# A nanobody against a Burkholderia RNA-binding protein

The binder covered a surface formed by two helical stretches of its target and the adjoining loops, where charged side chains bordered a hydrophobic patch. The target was an RNA-binding protein from an unclassified Burkholderia, possibly just one domain of it.

Target: MSDQTMPGVPGMVSIGRNTAMRLMIGNLPPDTSDEDLREFVNKYMPVEFASITHIDVEGEHPSVLLEVCGAEHVLLAEMQRRFHHLYWKGCELTAHVMLFSE

Starting nanobody: EVQLVESGGGVVQPGGSLRLSCVASRIDVSRYGMAWYRQTPGNQRDWLATIAYDDGTSYADSVKGRFTVSRDNAKNTVYLQMNSLRPEDTALYYCRDGQRGYWGQGTLVTVSS

In silico complex, binder last:
């Protein structure tokens, strides 16, 4: 039941279109687990994950798409700043805030 | 179990300063990130500041330049120095740990003339 308490959007400022925000972390080591990601991210930014979607899991450099509980753009932007070009487990990561039009 | 105890809240006039403390037990504040959030009635908790395990800091735009997060590993304590306080900073302030994701009980800051 704890995962069903979704944060609202504080401040309710309309961005010109309906947008959803997530953080893409790319160039991960192969076989990166959810537990590895959670530990890594929380060493830098204590956040609660709403979802982790694994992308290109068969590749040498998989990606994940993270949804963070209660996240606003400023939090995701700071996570991007911290993680983009960060060296972790032998890989130089990419990080990008992803905006989706609805 | 992890316990986080925030303190240092109070009533202060606009332009004033306060230093909040978050004392942790059963976790090591030096090994994971520690963050400050705040909450007003009817809203979710808003992220304010984080100090990473490597002492890197991050701030929300609304507090950057006015608030400073720091850590004293010997006391297992994280601080939030709040300067140039404004009425809109009135809120319940929480710390959150990165190891287990616990929250403290919060400390109330009221900025009022």
């Amino acid at each position: 039941m704890s995962d069903q308490t979704m944060p609202g959007v504080p401040g309710m400022v309309s961005i010109g279109r309906n947008t959803a925000m997530r953080l893409m972390i790319g160039n991960l080591p192969p076989d990166t687990s959810d537990e590895d990601l959670r530990e890594f991210v929380n060493k830098y930014m204590p956040v609660e994950f709403a979802s982790i979607t694994h992308i290109d899991v068969e590749g040498e450099h998989p990606s994940v798409l993270l949804e963070v509980c209660g996240a606003e753009h400023v939090l995701l932007a700071e996570m991007q700043r911290r993680f983009h070009h960060l060296y972790w487990k032998g890989c130089e990561l990419t990080a990008h805030v992803m905006l989706f039009s609805e | 179990e992890v316990q986080l105890v925030e303190s240092g809240g109070g009533v202060v006039q606009p332009g004033g300063s306060l230093r909040l403390s978050c004392v942790a037990s059963r976790i090591d504040v030096s090994r994971y990130g520690m963050a400050w959030y705040r909450q007003t009635p009817g809203n979710q908790r808003d992220w304010l500041a984080t100090i990473a395990y490597d002492d890197g800091t991050s701030y929300a735009d609304s507090v950057k330049g006015r608030f400073t997060v720091s850590r004293d590993n010997a006391k297992n304590t994280v601080y939030l120095q709040m300067n140039s306080l404004r009425p809109e900073d009135t809120a319940l302030y929480y710390c959150r740990d990165g190891q287990r994701g616990y929250w403290g009980q919060g400390t109330l800051v009221t900025v009022s003339s």

The structures and binding effects described here, however plausible, were computed and not measured. Numbering is sequential along each chain, without an antibody scheme. Every mutation was made in the binder, on the running best, which was initially the starting nanobody.

## Y53I and G56Y

In CDR2, Y53 lay against target K43 and Y44, sharing a backbone hydrogen bond with K43, while G56 grazed R82. With Y53I and G56Y, predicted binding came out weaker than for the running best. I53 kept those contacts and Y56 reached R81 and R82, but other binder contacts with K43 and E78 disappeared, perhaps outweighing the gain.

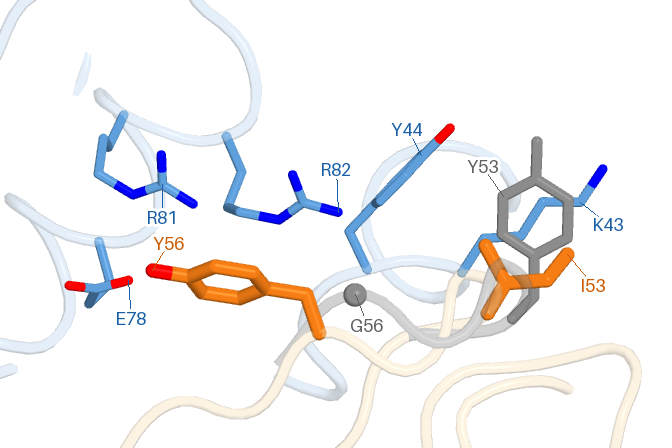
Y53I and G56Y near target K43, Y44, R81 and R82, with old side chains gray, new ones orange and target residues blue. The close-ups each come from a single predicted structure, whose polar contacts are dashed; some don't hold up in repeat predictions, and the text doesn't count them.

## D54I and G98A

D54 formed a salt bridge with target R82, and G98, in CDR3, brushed N42 and P46. D54I and G98A were expected to lower affinity sharply. No reliable pose emerged. Isoleucine cannot form a salt bridge, though either mutation could have been responsible.

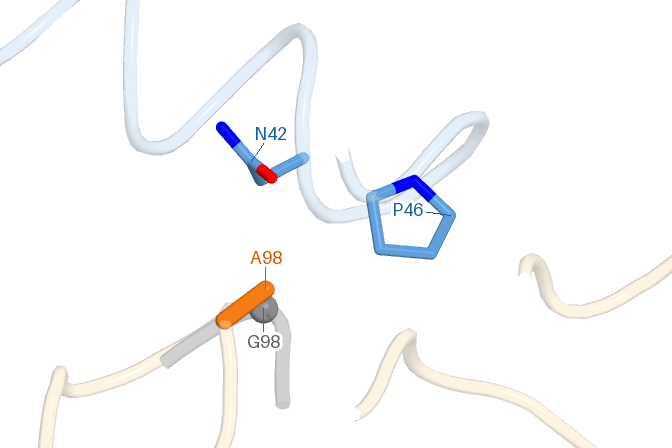
G98A beside target N42 and P46.

## G33R and G98Y

In CDR1, G33 hydrogen-bonded backbone to backbone with target N42 and K43; G98 skirted N42 and P46. In this model, G33R and G98Y left the binder far worse at binding. It docked differently, with neither new residue in steady contact. Backbones this close probably left little room for arginine.

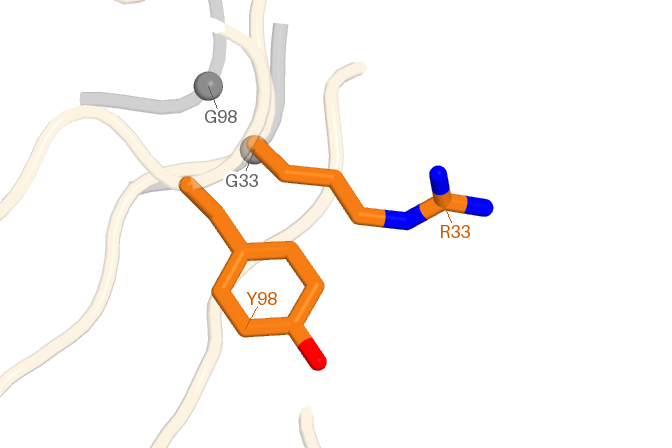
G33R and G98Y, with the two binders superposed.

## G33H and G98Q

The same glycines, facing target N42, K43 and P46, became histidine and glutamine. Predicted binding came out far weaker than for the running best. The pose was uncertain, but crowding was again plausible.

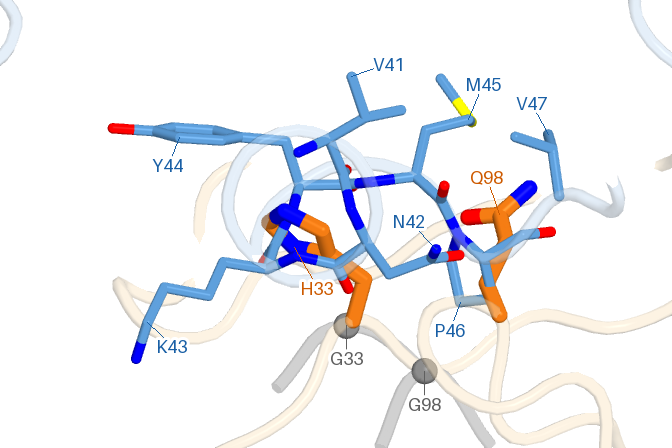
G33H and G98Q overlaid on the earlier pose, near target N42 through P46.

## S58R and G98T

S58 rested against target E78, and G98 lay at the edge of P46. S58R and G98T were expected to reduce affinity greatly. Although arginine can pair with glutamate, the binder found no dependable placement, leaving the cause unresolved.

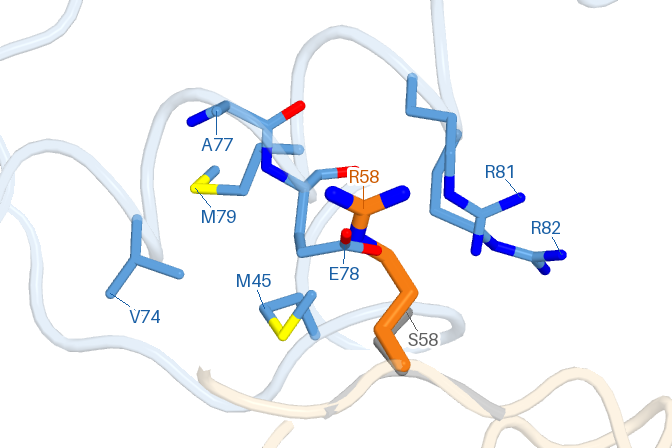
S58R overlaid on the earlier pose, near target E78, R81 and R82.

## Y53N and T57I

Y53 contacted target K43 and Y44, and T57 made a backbone hydrogen bond to R81. In this model, Y53N and T57I left the binder much worse at binding. Both positions lost their hydrogen bonds, binder R31 lost its bond to K43, and Y32 let go of E39. The damage apparently spread into CDR1.

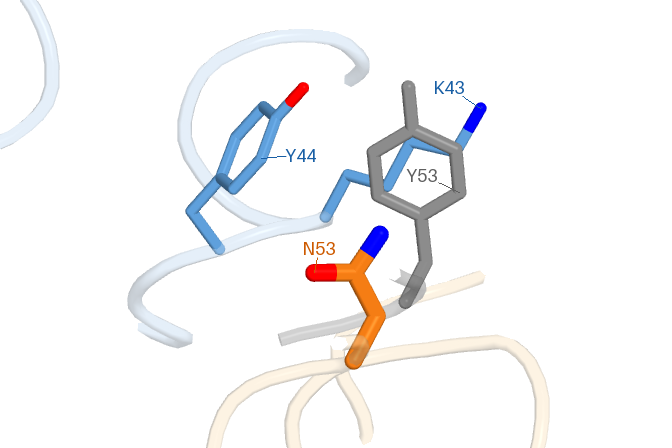
Y53N beside target K43 and Y44.

## A52L and S58E

A52 sat against target Y44, and S58 against E78. With A52L and S58E, predicted binding came out far weaker. No trustworthy pose was found. Leucine may have crowded Y44, and the new glutamate may have repelled E78.

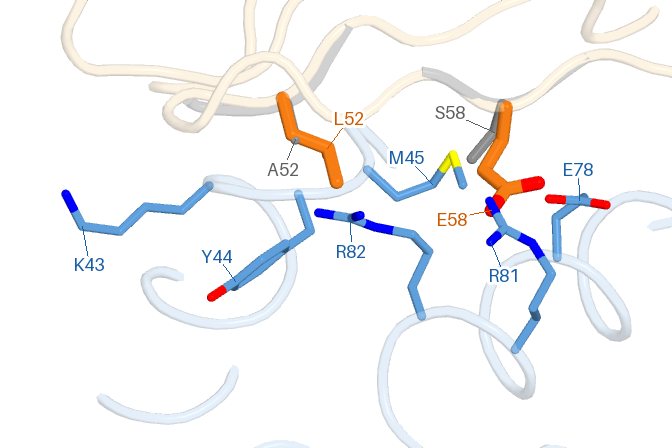
A52L and S58E overlaid on the earlier pose, near target Y44 and E78.

## R31S and Y53H

R31 and Y53 both made backbone hydrogen bonds to target K43, and Y53 also leaned on K43 and Y44. R31S and Y53H were expected to raise affinity, and this design became the running best. The new residues preserved those contacts, while binder K64 lost its salt bridge to E78, so the contacts did not explain the gain. Removing a positive charge near K43 may have helped.

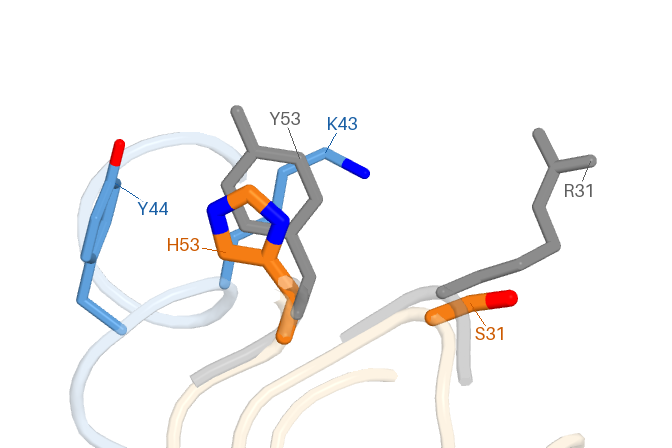
R31S and Y53H beside target K43 and Y44.

## S31Q and G33E

S31 bonded to target K43, and G33 to the backbone of N42 and K43. In this model, S31Q and G33E left the binder far worse at binding. The pose changed, and neither residue held a steady contact. Glutamate probably disrupted the close backbone approach, despite the lysine nearby.

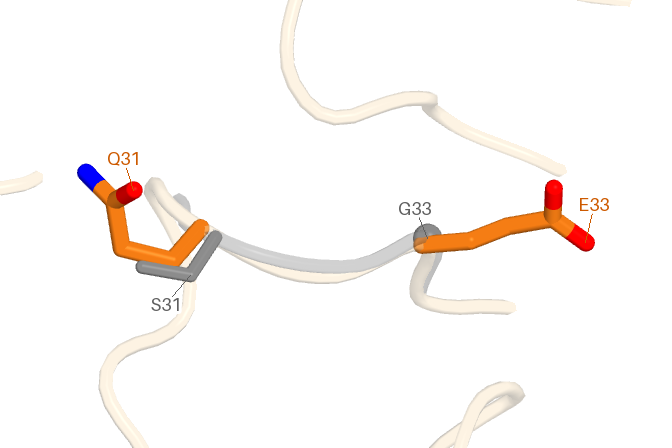
S31Q and G33E, with the two binders superposed.

## G56W and Y59F

G56 only grazed target R82, and Y59 only grazed V74. With G56W and Y59F, predicted binding came out stronger, making this the running best. W56 spread across Y44, M45, E78 and R82, while F59 stayed peripheral. Binder Y32 gained contact with N42, and S58 lost a hydrogen bond to E78. The broad indole ring probably filled unused space between the target's helices, although its effect was not isolated.

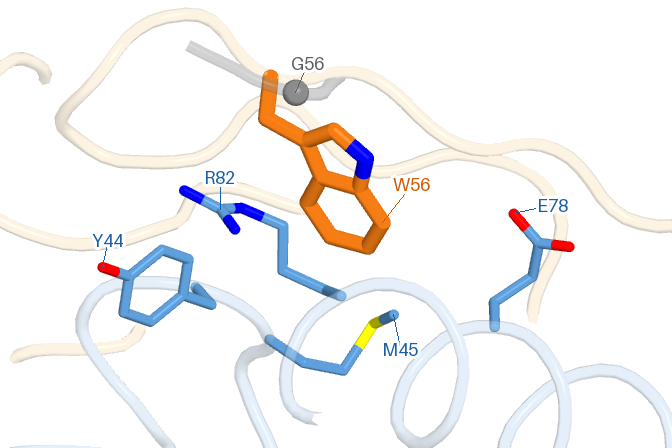
G56W among target Y44, M45, E78 and R82.

## S58T and R96G

S58 touched target E78, and R96, in CDR3, lay against P46. S58T and R96G were expected to lower affinity. T58 hydrogen-bonded to E78 and binder Q99 to N42, but G96 scarcely reached P46. Uncovering that hydrophobic proline may have cost more than the new bonds supplied.

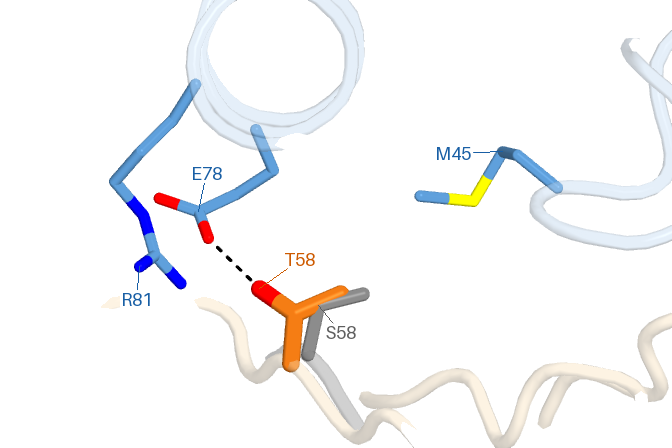
S58T near target M45, E78 and R81.

## H53W and S58Y

H53 bonded to the backbone of target K43 and touched Y44; S58 touched E78. In this model, H53W and S58Y left the binder much worse at binding. W53 added a hydrogen bond to Y44, and Y58 reached M45 and R82, but W56 lost M45. The larger rings may have competed with W56 for space.

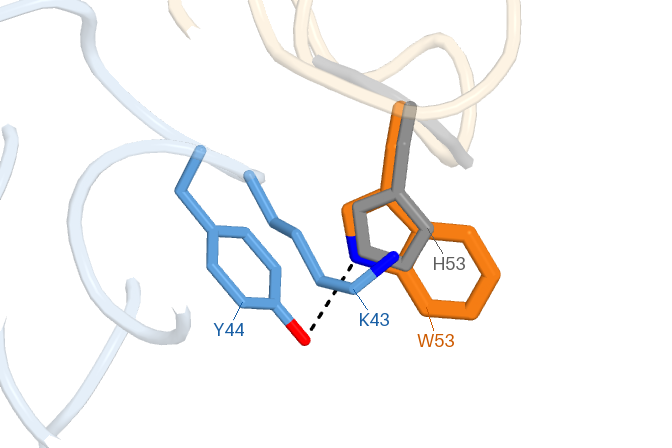
H53W beside target K43 and Y44.

## D54Y and D97F

D54 paired with target R82, while D97 brushed P46. With D54Y and D97F, predicted binding came out far weaker. Y54 hydrogen-bonded to E78, F97 remained marginal, and the binder shifted, moving W56 onto V74 and L75 as CDR1 lost contacts with E39 and N42. The salt bridge may have been holding it in register.

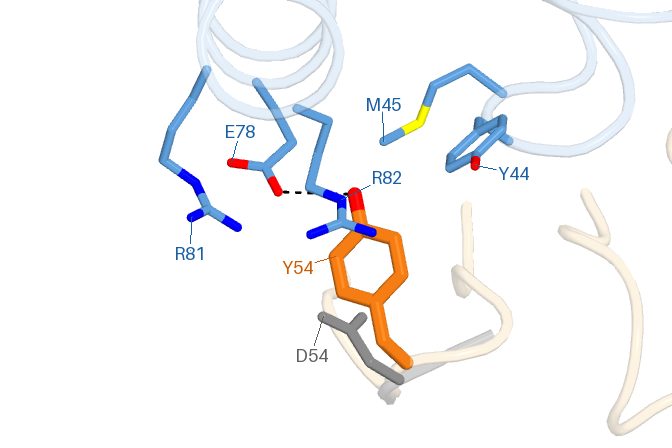
D54Y near target E78 and R82, with the two binders superposed.

## G33E and W56E

G33 held the backbone of target N42 and K43, and W56 covered Y44, M45, E78 and R82. G33E and W56E were expected to cut affinity steeply. The binder settled differently, with neither glutamate in steady contact, probably reflecting both crowding at position 33 and the missing ring.

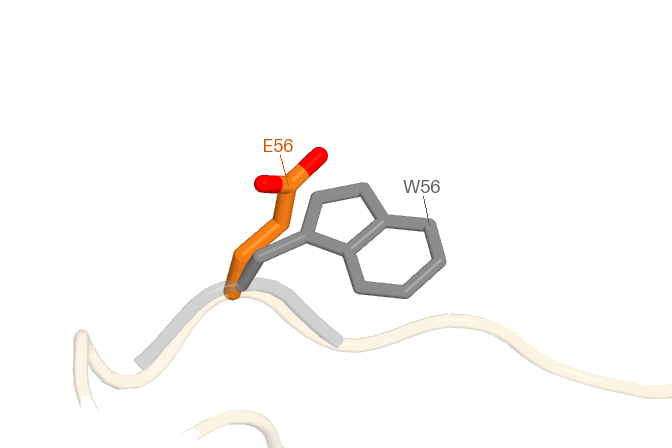
W56E, with the two binders superposed.

## G33Y and W56S

The same pair, G33 at target N42 and K43 and W56 over Y44 and M45, became tyrosine and serine. In this model, the binder was left far worse at binding. Y33 made new contacts but lost the K43 backbone bond, and S56 retained only R82, through a hydrogen bond. Binder R96 traded P46 for a salt bridge with E48, and W47 lost M45. The new contacts apparently could not replace the original fit.

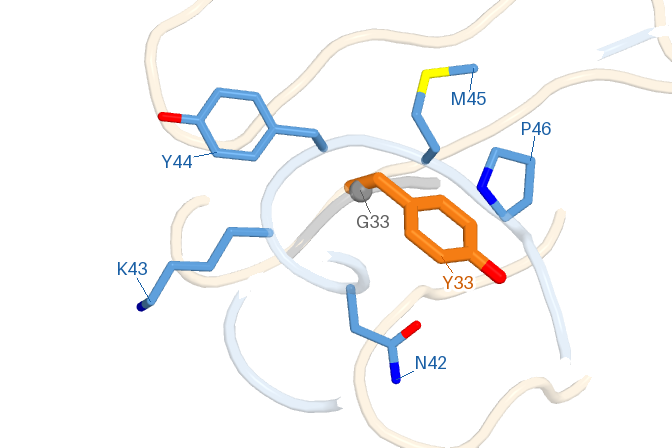
G33Y beside target N42 through P46.

## H53N and F59L

H53 contacted target K43 and Y44, while F59 skimmed V74 and E78. With H53N and F59L, predicted binding came out much weaker. N53 lost Y44, L59 made no steady contact, and binder S31 lost its bond to K43. Both designs with asparagine here lost that CDR1 bond, suggesting poorer support for the neighbouring loop.

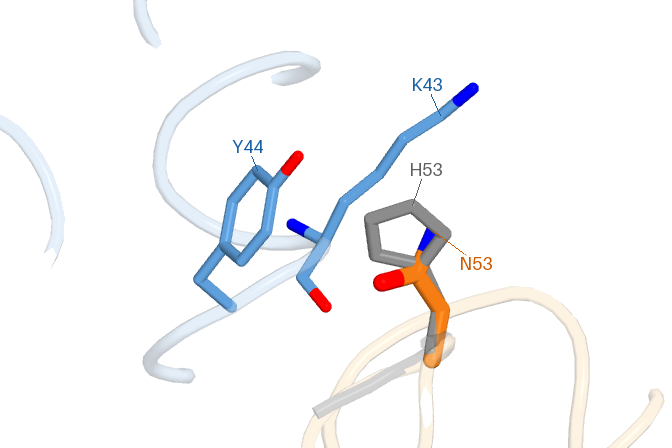
H53N beside target K43 and Y44.

## S31R and H53P

S31 and H53 both hydrogen-bonded to target K43. S31R and H53P were expected to lower affinity greatly. Both residues lost those bonds, and P53 no longer reached Y44. Proline, which has no backbone NH to donate, was the likelier cause, since arginine had bonded from position 31 in the starting design.

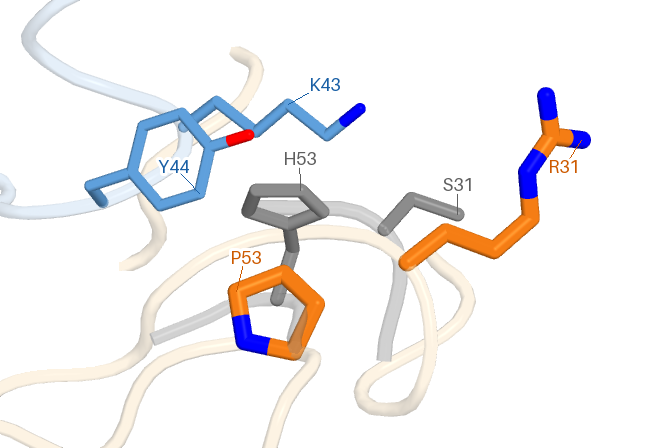
S31R and H53P beside target K43 and Y44.

## A52S and S58R

A52 touched target Y44, and S58 touched E78. In this model, A52S and S58R left the binder far worse at binding. S52 kept its contact and R58 formed a salt bridge with E78, but R58 also approached R81, and binder Y32 lost N42. Repulsion between the arginines may have offset the bridge.

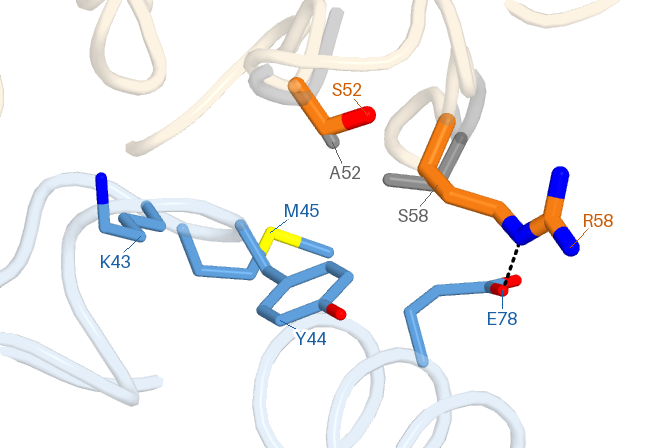
A52S and S58R near target Y44 and E78.

## G33E and D97G

G33 bonded to target N42 and K43, and D97 lay at the fringe of P46. With G33E and D97G, predicted binding came out far weaker. No reliable pose emerged, consistent with the other replacements of G33.

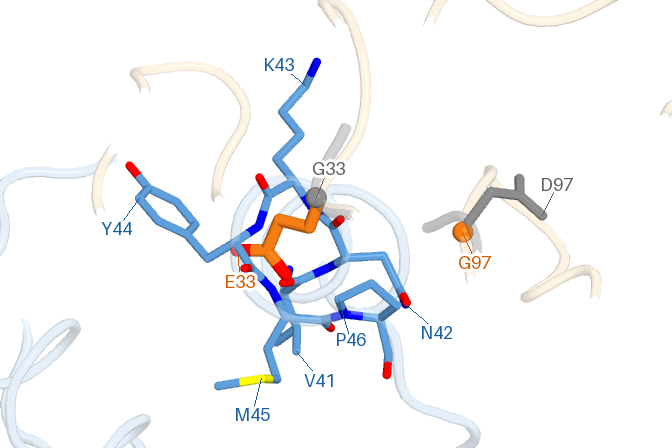
G33E and D97G overlaid on the earlier pose, near target N42 through P46.

## What the predictions favored

The best design carried R31S, Y53H, G56W and Y59F. It was predicted to bind far better than the start, with a confidently modelled interface.

Final nanobody: EVQLVESGGGVVQPGGSLRLSCVASRIDVSSYGMAWYRQTPGNQRDWLATIAHDDWTSFADSVKGRFTVSRDNAKNTVYLQMNSLRPEDTALYYCRDGQRGYWGQGTLVTVSS

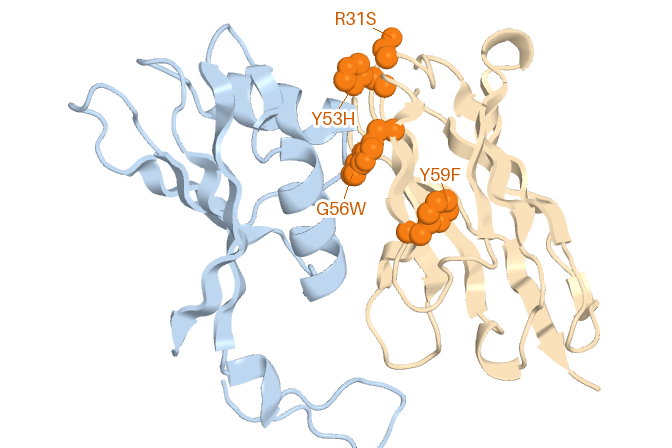
The final complex, with the target pale blue, the binder pale orange and the changed side chains as orange spheres.

The predictions favored a close backbone approach to target N42 and K43, with glycine at binder position 33, serine at 31 and a compact histidine ring at 53. Binder Y32 held E39 alongside. The target's hydrophobic patch suited broad side chains: binder W56 over Y44 and M45, framework W47 over M45, V74 and L75, and R96 against P46, whose backbone bonded to Y37. Target R82 suited an acidic partner at position 54, while small residues fitted best at 52 and 58.

Designs fared poorly in the models when they replaced G33, D54 or W56, enlarged G98, put proline or asparagine at 53, or added bulk or charge at 58. Because mutations always came in pairs, each of these preferences remained an inference.